# Substitutions in a nanobody against a DUF3168 domain-containing protein

Target, a DUF3168 domain-containing protein: MRHPTAVVVSCLKKWFVGSEYEKVHVATKVPANIHGPVVRVDSAPPNRETPITDRTRIMLQAYGDDDQACVDLLAACLDGLEMAYRADLAVMAWETDTEPYNFPDPDRPGVVRWQAAGTLWTTLS

Starting nanobody, numbered sequentially along the chain: QWQLVESGGGLVQAGGSLRLSCTASGFTVGDYDVGWYRQTAGNEREWVAFIKSFGGNNYADSVKGRFTISRDNAKNTVYLQMNSLKPEDTAVYYCAAVVFDDTEDDTTPSFYWGQGTPVTVSS

The predicted pose of the binder on its target:
Amino acid sequence: MRHPTAVVVSCLKKWFVGSEYEKVHVATKVPANIHGPVVRVDSAPPNRETPITDRTRIMLQAYGDDDQACVDLLAACLDGLEMAYRADLAVMAWETDTEPYNFPDPDRPGVVRWQAAGTLWTTLS
Amino acid sequence: QWQLVESGGGLVQAGGSLRLSCTASGFTVGDYDVGWYRQTAGNEREWVAFIKSFGGNNYADSVKGRFTISRDNAKNTVYLQMNSLKPEDTAVYYCAAVVFDDTEDDTTPSFYWGQGTPVTVSS
């Protein structure tokens, strides 16, 4: 059973191939040295909604060159997650909860970071 | 063995048109993301156009409105119709199919490339 963050990473990687975001680094951990755009996928603990269904809050953090680039990257992520049910049998639905907002990293002063968030429903079957 | 064979490249004057073909063998083209990349000397391959297996076509900004990607499942072939060609479209054009390994820990794309078909657009 893949963790919901791994499901999101997989769906975003599939979404970005053959697009302007093909070289974006999508991962659950941010590299020590950021060389180009990064999307970090993080989550709250999954909640068991039914015997076979989990509901998980997902946070998406974009690191990039400037504010607009981060906003555009997060918008592309949210578009991809809206379509994720077509790409992955584990995905039942996605709902965006929080549109992109400026979210500085206290451990990386001067680095542009933005965040968006949503809810992922996955099936265990 | 998976193979992709490109054809249709050549020399054309600016403003002209070409149609590239990519015929697949060993797999069904409609089951995968398939598309076109291009490369000029000394540069990395750049994405041009892609047809997604679960729907939708994507185009690089530099070719939108001029290039059209399409698929003929009966011939197991993907096409790139290139209209209003410019000298900056001169490149070797590669067909690519993408396979994702979802079986374990990570989604890793593997790219299967054709041999390439050169396109030269003269002024």
């Amino acid at each position: 059973m893949r963790h919901p963050t791994a499901v999101v990473v997989s769906c975003l990687k599939k979404w970005f191939v053959g697009s302007e975001y093909e070289k974006v680094h999508v991962a659950t951990k941010v590299p020590a040295n950021i060389h180009g755009p990064v999307v970090r996928v993080d989550s709250a603990p999954p909640n068991r909604e039914t015997p076979i269904t989990d509901r998980t809050r997902i946070m998406l953090q974009a690191y990039g060159d400037d504010d607009q680039a981060c906003v555009d990257l997060l918008a592309a992520c949210l578009d991809g997650l809206e379509m994720a049910y077509r790409a992955d049998l584990a995905v039942m639905a996605w709902e965006t909860d929080t549109e992109p907002y400026n979210f500085p990293d206290p451990d990386r002063p001067g680095v542009v970071r933005w965040q968006a968030a949503g809810t992922l429903w996955t099936t265990l079957s | 063995q998976w193979q992709l064979v490109e054809s249709g490249g050549g020399l054309v004057q600016a403003g002209g048109s070409l149609r590239l073909s990519c015929t697949a063998s060993g797999f069904t083209v409609g089951d995968y993301d398939v598309g076109w990349y291009r490369q000029t000397a000394g540069n990395e391959r750049e994405w041009v156009a892609f047809i997604k297996s679960f729907g939708g076509n994507n185009y690089a900004d530099s070719v939108k409105g001029r290039f059209t990607i399409s698929r003929d499942n009966a011939k197991n072939t993907v096409y790139l119709q290139m209209n209003s060609l410019k000298p900056e479209d001169t490149a070797v054009y590669y067909c690519a199919a993408v396979v994702f390994d979802d079986t374990e820990d990570d989604t890793t794309p593997s790219f299967y490339w054709g041999q390439g078909t050169p396109v030269t657009v003269s002024s």

All structures and binding effects described here are computed, not measured.

## Step 1: glutamate 104 to tyrosine, threonine 107 to lysine

In the binder's CDR3, Glu104 only grazes target Arg2, while Thr107 hydrogen-bonds to target Ser10 and rests against Lys13 and Lys14 on the same helix. With both replaced, predicted binding is sharply reduced, and no reliable complex emerges. A long, positive side chain probably sits badly beside those lysines, though the tyrosine may contribute.

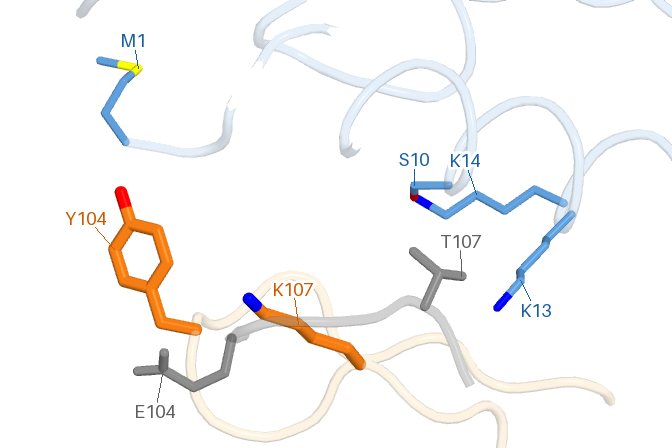
Threonine 107 to lysine and glutamate 104 to tyrosine on the parent's pose, with old side chains gray, new ones orange, and target Met1, Ser10, Lys13 and Lys14 blue. Each close-up shows one of several predicted models, with close polar atoms joined by dashes; the text follows the consensus of the predictions, so the two can differ.

## Step 2: lysine 52 to isoleucine, phenylalanine 54 to valine, aspartate 106 and threonine 107 to tryptophan

In CDR2, binder Lys52 hydrogen-bonds to the target backbone at Lys14 and Val17, and Phe54 lies against target Trp15, Arg86 and Ala87. Binder Asp106 forms a salt bridge with target Lys13, beside the helix contacts of binder Thr107. The variant ranks far worse and cannot be placed with confidence. Lost polar bonds, reduced packing and crowding by adjacent tryptophans are all plausible causes.

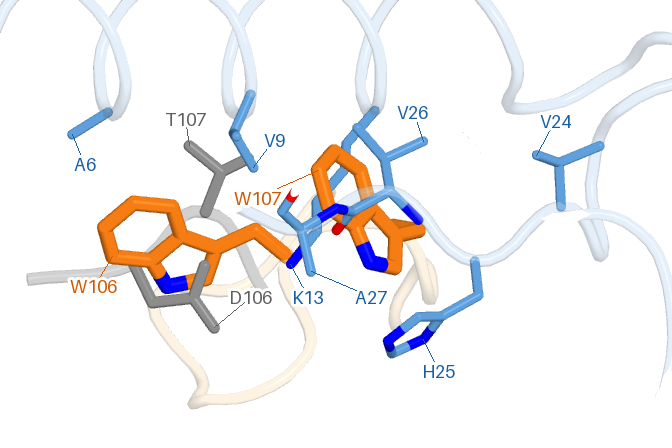
Threonine 107 and aspartate 106 to tryptophan, overlaid on the parent's pose near target Ala6, Val9, Lys13 and Val24 through Ala27.

## Step 3: valine 98 to threonine, aspartate 102 to proline

Binder Val98 touches target Val17, and binder Asp102 makes a hydrogen bond to target Ser10 and a salt bridge to Lys14. The calculation strongly disfavors this pair, leaving the binding mode uncertain. Proline can make neither bond and may distort the loop, while threonine brings a hydroxyl to a hydrophobic contact.

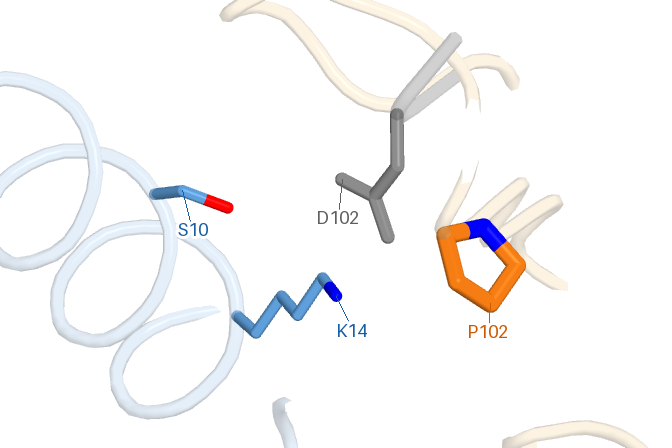
Aspartate 102 to proline on the parent's pose, with target Ser10 and Lys14.

## Step 4: asparagine 58 to histidine, aspartate 106 to serine

Binder Asn58 hydrogen-bonds to the backbone of target Gly18, and binder Asp106 pairs with target Lys13. Predicted affinity falls. The histidine only skims target Trp15 and Gly18, the serine finds no lasting partner, and binder Phe50 and Thr107 lose some packing. The ring may be a poor replacement for the amide, but this step cannot separate the substitutions.

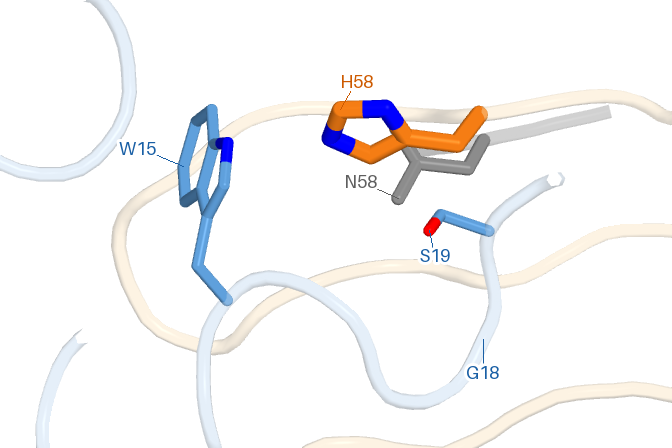
Asparagine 58 to histidine beside target Trp15, Gly18 and Ser19.

## Step 5: glycine 56 to tyrosine

Gly56, in the binder's CDR2, has no persistent contact with the target. Tyrosine here makes a much better predicted binder, which becomes the parent sequence. The new ring settles against target Trp15 and Met83, and binder Phe54 now reaches that methionine too. The gain probably comes from burying hydrophobic surface that glycine leaves uncovered.

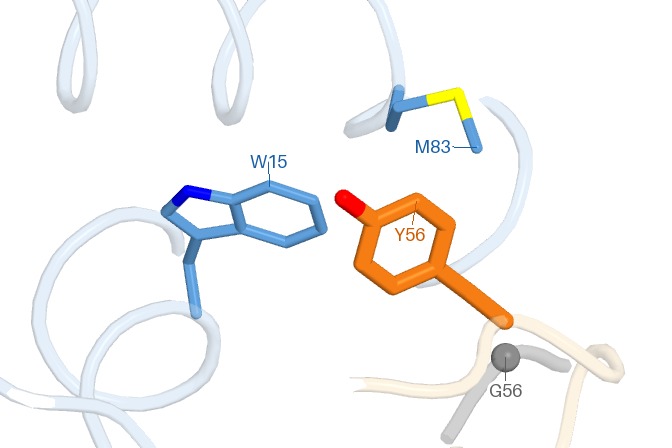
Glycine 56 to tyrosine with target Trp15 and Met83.

## Step 6: phenylalanine 54 to tyrosine, asparagine 58 to glutamine, valine 98 to phenylalanine, aspartate 106 to glutamine

Binder Phe54 sits against target Met83, Arg86 and Ala87, while binder Asn58, Val98 and Asp106 meet target Gly18, Val17 and Lys13, respectively. Predicted affinity falls steeply, and the model offers no trustworthy placement. Every replacement is larger than the original, so together they may overfill the interface.

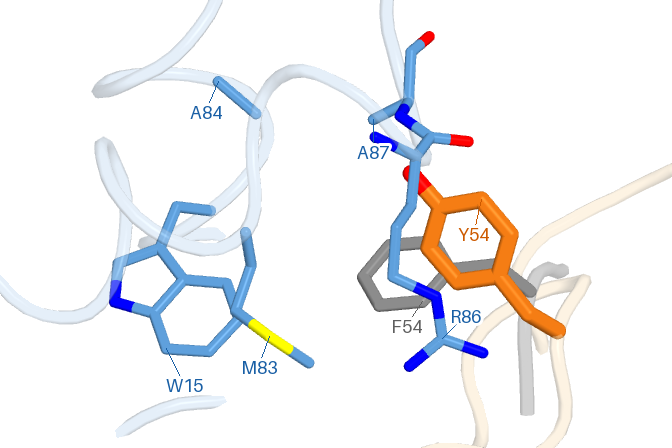
Phenylalanine 54 to tyrosine on the parent's pose, among target Trp15, Met83, Ala84, Arg86 and Ala87.

## Step 7: lysine 52 to phenylalanine, phenylalanine 100 to tyrosine

Binder Lys52 lies along target Trp15 and hydrogen-bonds to the target backbone at Lys14, Trp15 and Val17. Binder Phe100 covers target Lys14 and Val17. Predicted binding is improved, and both substitutions enter the parent sequence.

Phe52 keeps the tryptophan contact without the hydrogen bonds, and Tyr100 touches the same residues as before. In the binder's framework, Tyr37 releases target Glu22 and Trp47 loses its bond to target Gly18. Aromatic packing on the tryptophan may outweigh these losses, since it avoids stripping water from a charged lysine, but neither substitution is tested alone.

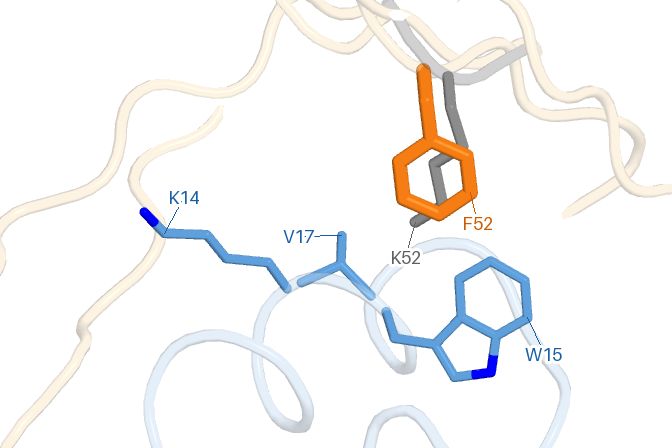
Lysine 52 to phenylalanine with target Lys14, Trp15 and Val17.

## Step 8: phenylalanine 54 to methionine, threonine 107 to glutamine

Binder Phe54 leans on target Arg86 and Ala87, its backbone hydrogen-bonded to the arginine, and binder Thr107 still bonds to target Ser10. This is a far poorer predicted binder, with no dependable geometry to inspect. Flexible chains probably cannot reproduce the fit of a flat ring or a short hydroxyl-bearing side chain.

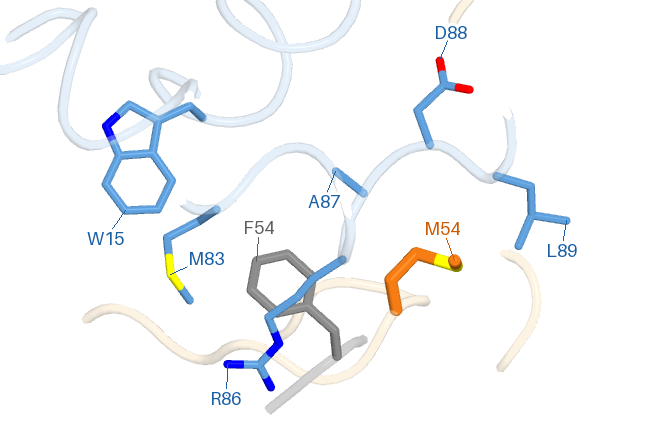
Phenylalanine 54 to methionine near target Trp15, Met83 and Arg86 through Leu89.

## Step 9: asparagine 58 to glutamate

The amide of binder Asn58 bonds to the backbone of target Gly18. Glutamate ranks worse. The nanobody docks differently, with Glu58 against target Ala44 and salt-bridged to target Arg57. A carboxylate cannot donate a hydrogen bond as an amide does, which may unsettle the original arrangement, and the new ion pair apparently fails to compensate.

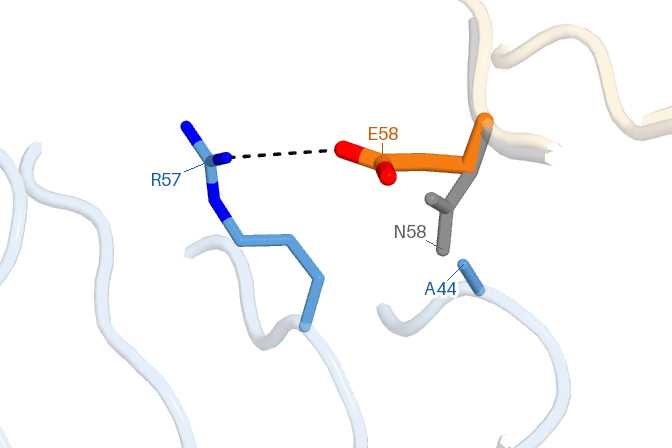
Asparagine 58 to glutamate near target Ala44 and Arg57, with the parent overlaid on the variant's pose.

## Step 10: phenylalanine 52 to methionine, tyrosine 100 to phenylalanine, aspartate 102 to serine, aspartate 106 to methionine

Binder Phe52 contacts target Trp15, and binder Tyr100 contacts target Lys14 and Val17. Of the aspartates, Asp102 engages target Ser10 and Lys14, and Asp106 engages target Lys13. The combination is heavily disfavored by the calculation. Met52 and Phe100 preserve their packing, but Ser102 and Met106 disengage, the binder shifts, and its Tyr56 leaves target Met83. Removing both charges opposite the lysines is a likely contributor.

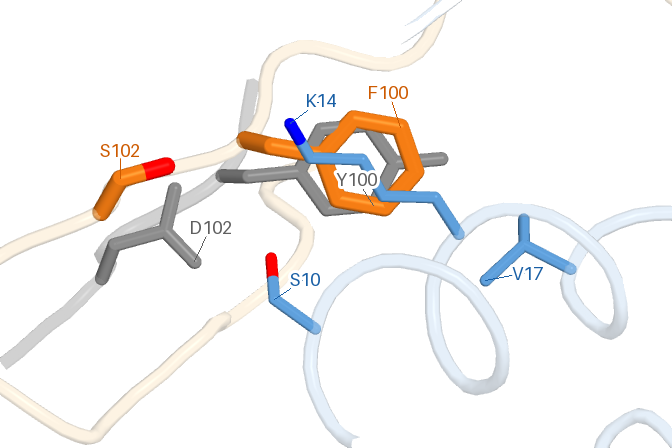
Tyrosine 100 to phenylalanine and aspartate 102 to serine, with target Ser10, Lys14 and Val17.

## Step 11: aspartate 106 to glycine

Here binder Asp106, the salt-bridge partner of target Lys13, is replaced alone. Predicted binding is essentially unchanged, and the parent sequence keeps its aspartate. Glycine makes no stable contact, so the bridge seems to be worth little, perhaps because water solvates both charges about as well. This suggests that the earlier losses involving position 106 owe more to the accompanying substitutions or to added bulk.

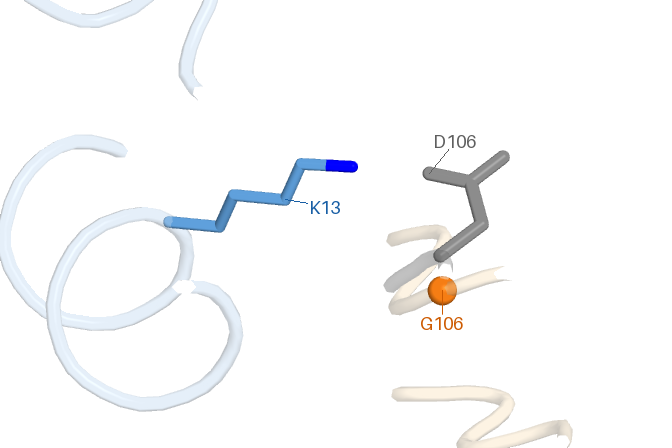
Aspartate 106 to glycine opposite target Lys13.

## Step 12: valine 34 to methionine, aspartate 105 to tyrosine

Neither Val34 in the binder's CDR1 nor Asp105 in CDR3 consistently touches the target. The variant ranks about level with the parent sequence and is not carried forward. Met34 stays out of contact, while Tyr105 hydrogen-bonds to target Thr5 and lies against Ala6 and Thr28. Binder Trp47 regains its bond to target Gly18, but binder Asp106 loses its salt bridge. The added contacts may be too peripheral to matter.

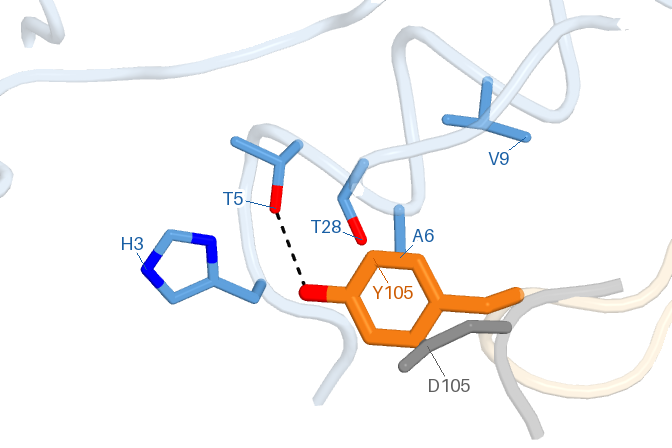
Aspartate 105 to tyrosine with target His3, Thr5, Ala6, Val9 and Thr28.

## Step 13: phenylalanine 54 to valine

The ring of binder Phe54 spans target Arg86 and Ala87. With this single substitution, predicted binding is greatly reduced. Valine reaches only the arginine, and binder Tyr56 loses target Met83, while binder Thr107 trades packing on target Lys13 for a backbone hydrogen bond. The phenyl ring probably both fills this patch and steadies the neighboring tyrosine, which a short, branched side chain cannot do.

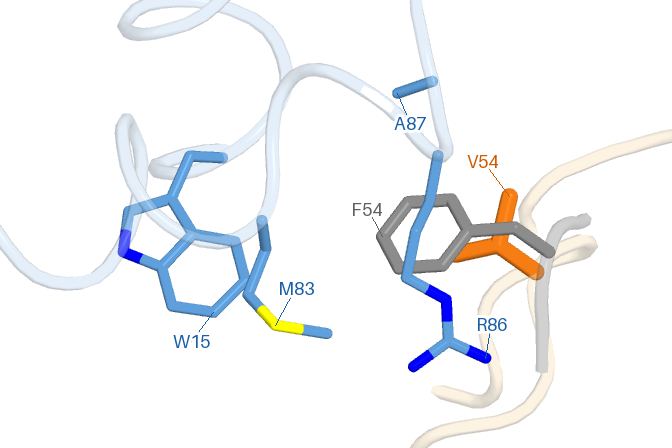
Phenylalanine 54 to valine among target Trp15, Met83, Arg86 and Ala87.

## Step 14: valine 34 to methionine, asparagine 57 to isoleucine, aspartate 105 and proline 109 to tyrosine

Of these binder residues, only Pro109 holds a regular contact, with target Val17. Predicted affinity rises, and all four substitutions join the parent sequence.

Tyr109 also rests on that valine, while the other three make no sustained contact. Binder Tyr37 and Trp47 recover their hydrogen bonds to target Glu22 and Gly18, and binder Glu104 reaches target Met1, although binder Tyr100 and Thr107 lose some packing. Since Met34 and Tyr105 together are neutral in step 12, Ile57 or Tyr109 may help by reshaping a loop. The contacts alone do not settle the cause.

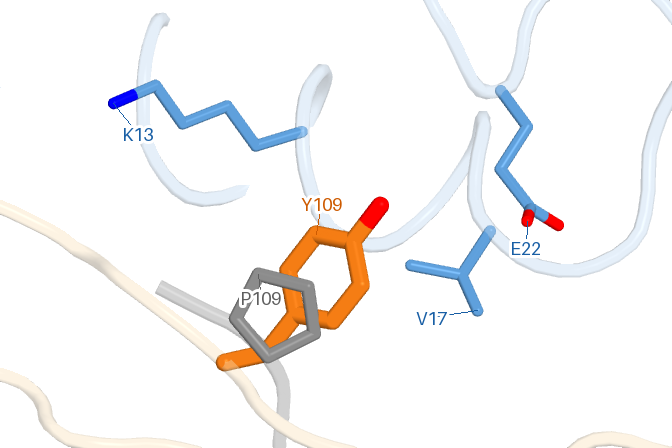
Proline 109 to tyrosine with target Lys13, Val17 and Glu22.

## Step 15: tyrosine 56 to valine, valine 98 to leucine

Binder Tyr56 bridges target Trp15 and Met83, whereas binder Val98 now only brushes target Val17. The result is a poorer predicted binder. Leu98 makes fuller contact with that valine, but Val56 retains only the tryptophan, and binder Glu104 slips off target Arg2. Uncovering the methionine probably costs more than the leucine returns.

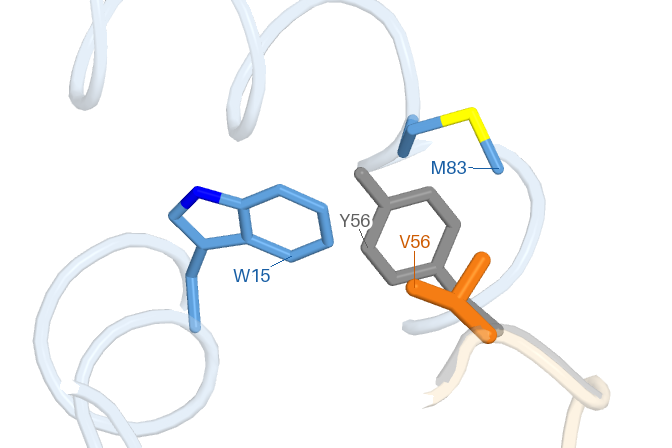
Tyrosine 56 to valine beside target Trp15 and Met83.

## The resulting design

The best design comes from step 14 and ranks far better than the start. It carries Met34, Phe52, Tyr56, Ile57, Tyr100, Tyr105 and Tyr109, and its interface is predicted with confidence.

Final sequence: QWQLVESGGGLVQAGGSLRLSCTASGFTVGDYDMGWYRQTAGNEREWVAFIFSFGYINYADSVKGRFTISRDNAKNTVYLQMNSLKPEDTAVYYCAAVVYDDTEYDTTYSFYWGQGTPVTVSS

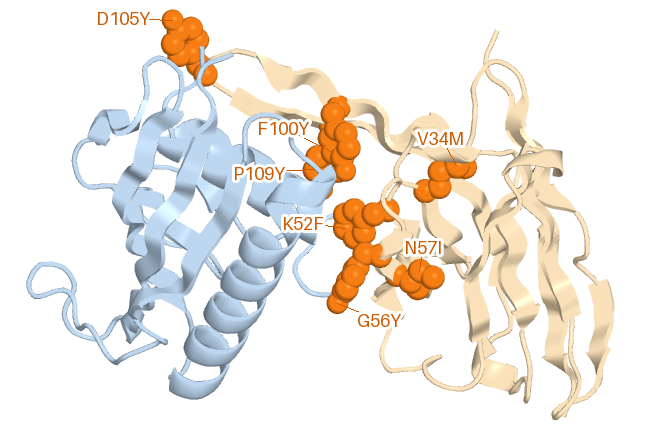
The final complex, with the target pale blue, the binder pale orange and side chains that differ from the start as orange spheres.

The predictions favor aromatic side chains at binder positions 52, 54 and 56, covering target Trp15, Met83, Arg86 and Ala87. Single substitutions support Phe54 and Tyr56 most directly. They also favor asparagine over glutamate at binder position 58, facing the backbone of target Gly18.

Along the target's Ser10 to Lys14 stretch, the preferred designs keep an acid at binder position 102 and a small hydroxyl side chain at 107, although that evidence comes from combined substitutions. Binder Tyr100 packs alongside, and the Asp106 salt bridge looks dispensable. Binder Phe50, Tyr109 and Phe111 surround target Val17, while framework Tyr37, Glu44 and Trp47, never varied, hold the target loop from Gly18 to Lys23.

The calculation disfavors shrinking the rings at binder positions 54 and 56, along with combinations that remove the acid at 102 or put a long or bulky residue at 107.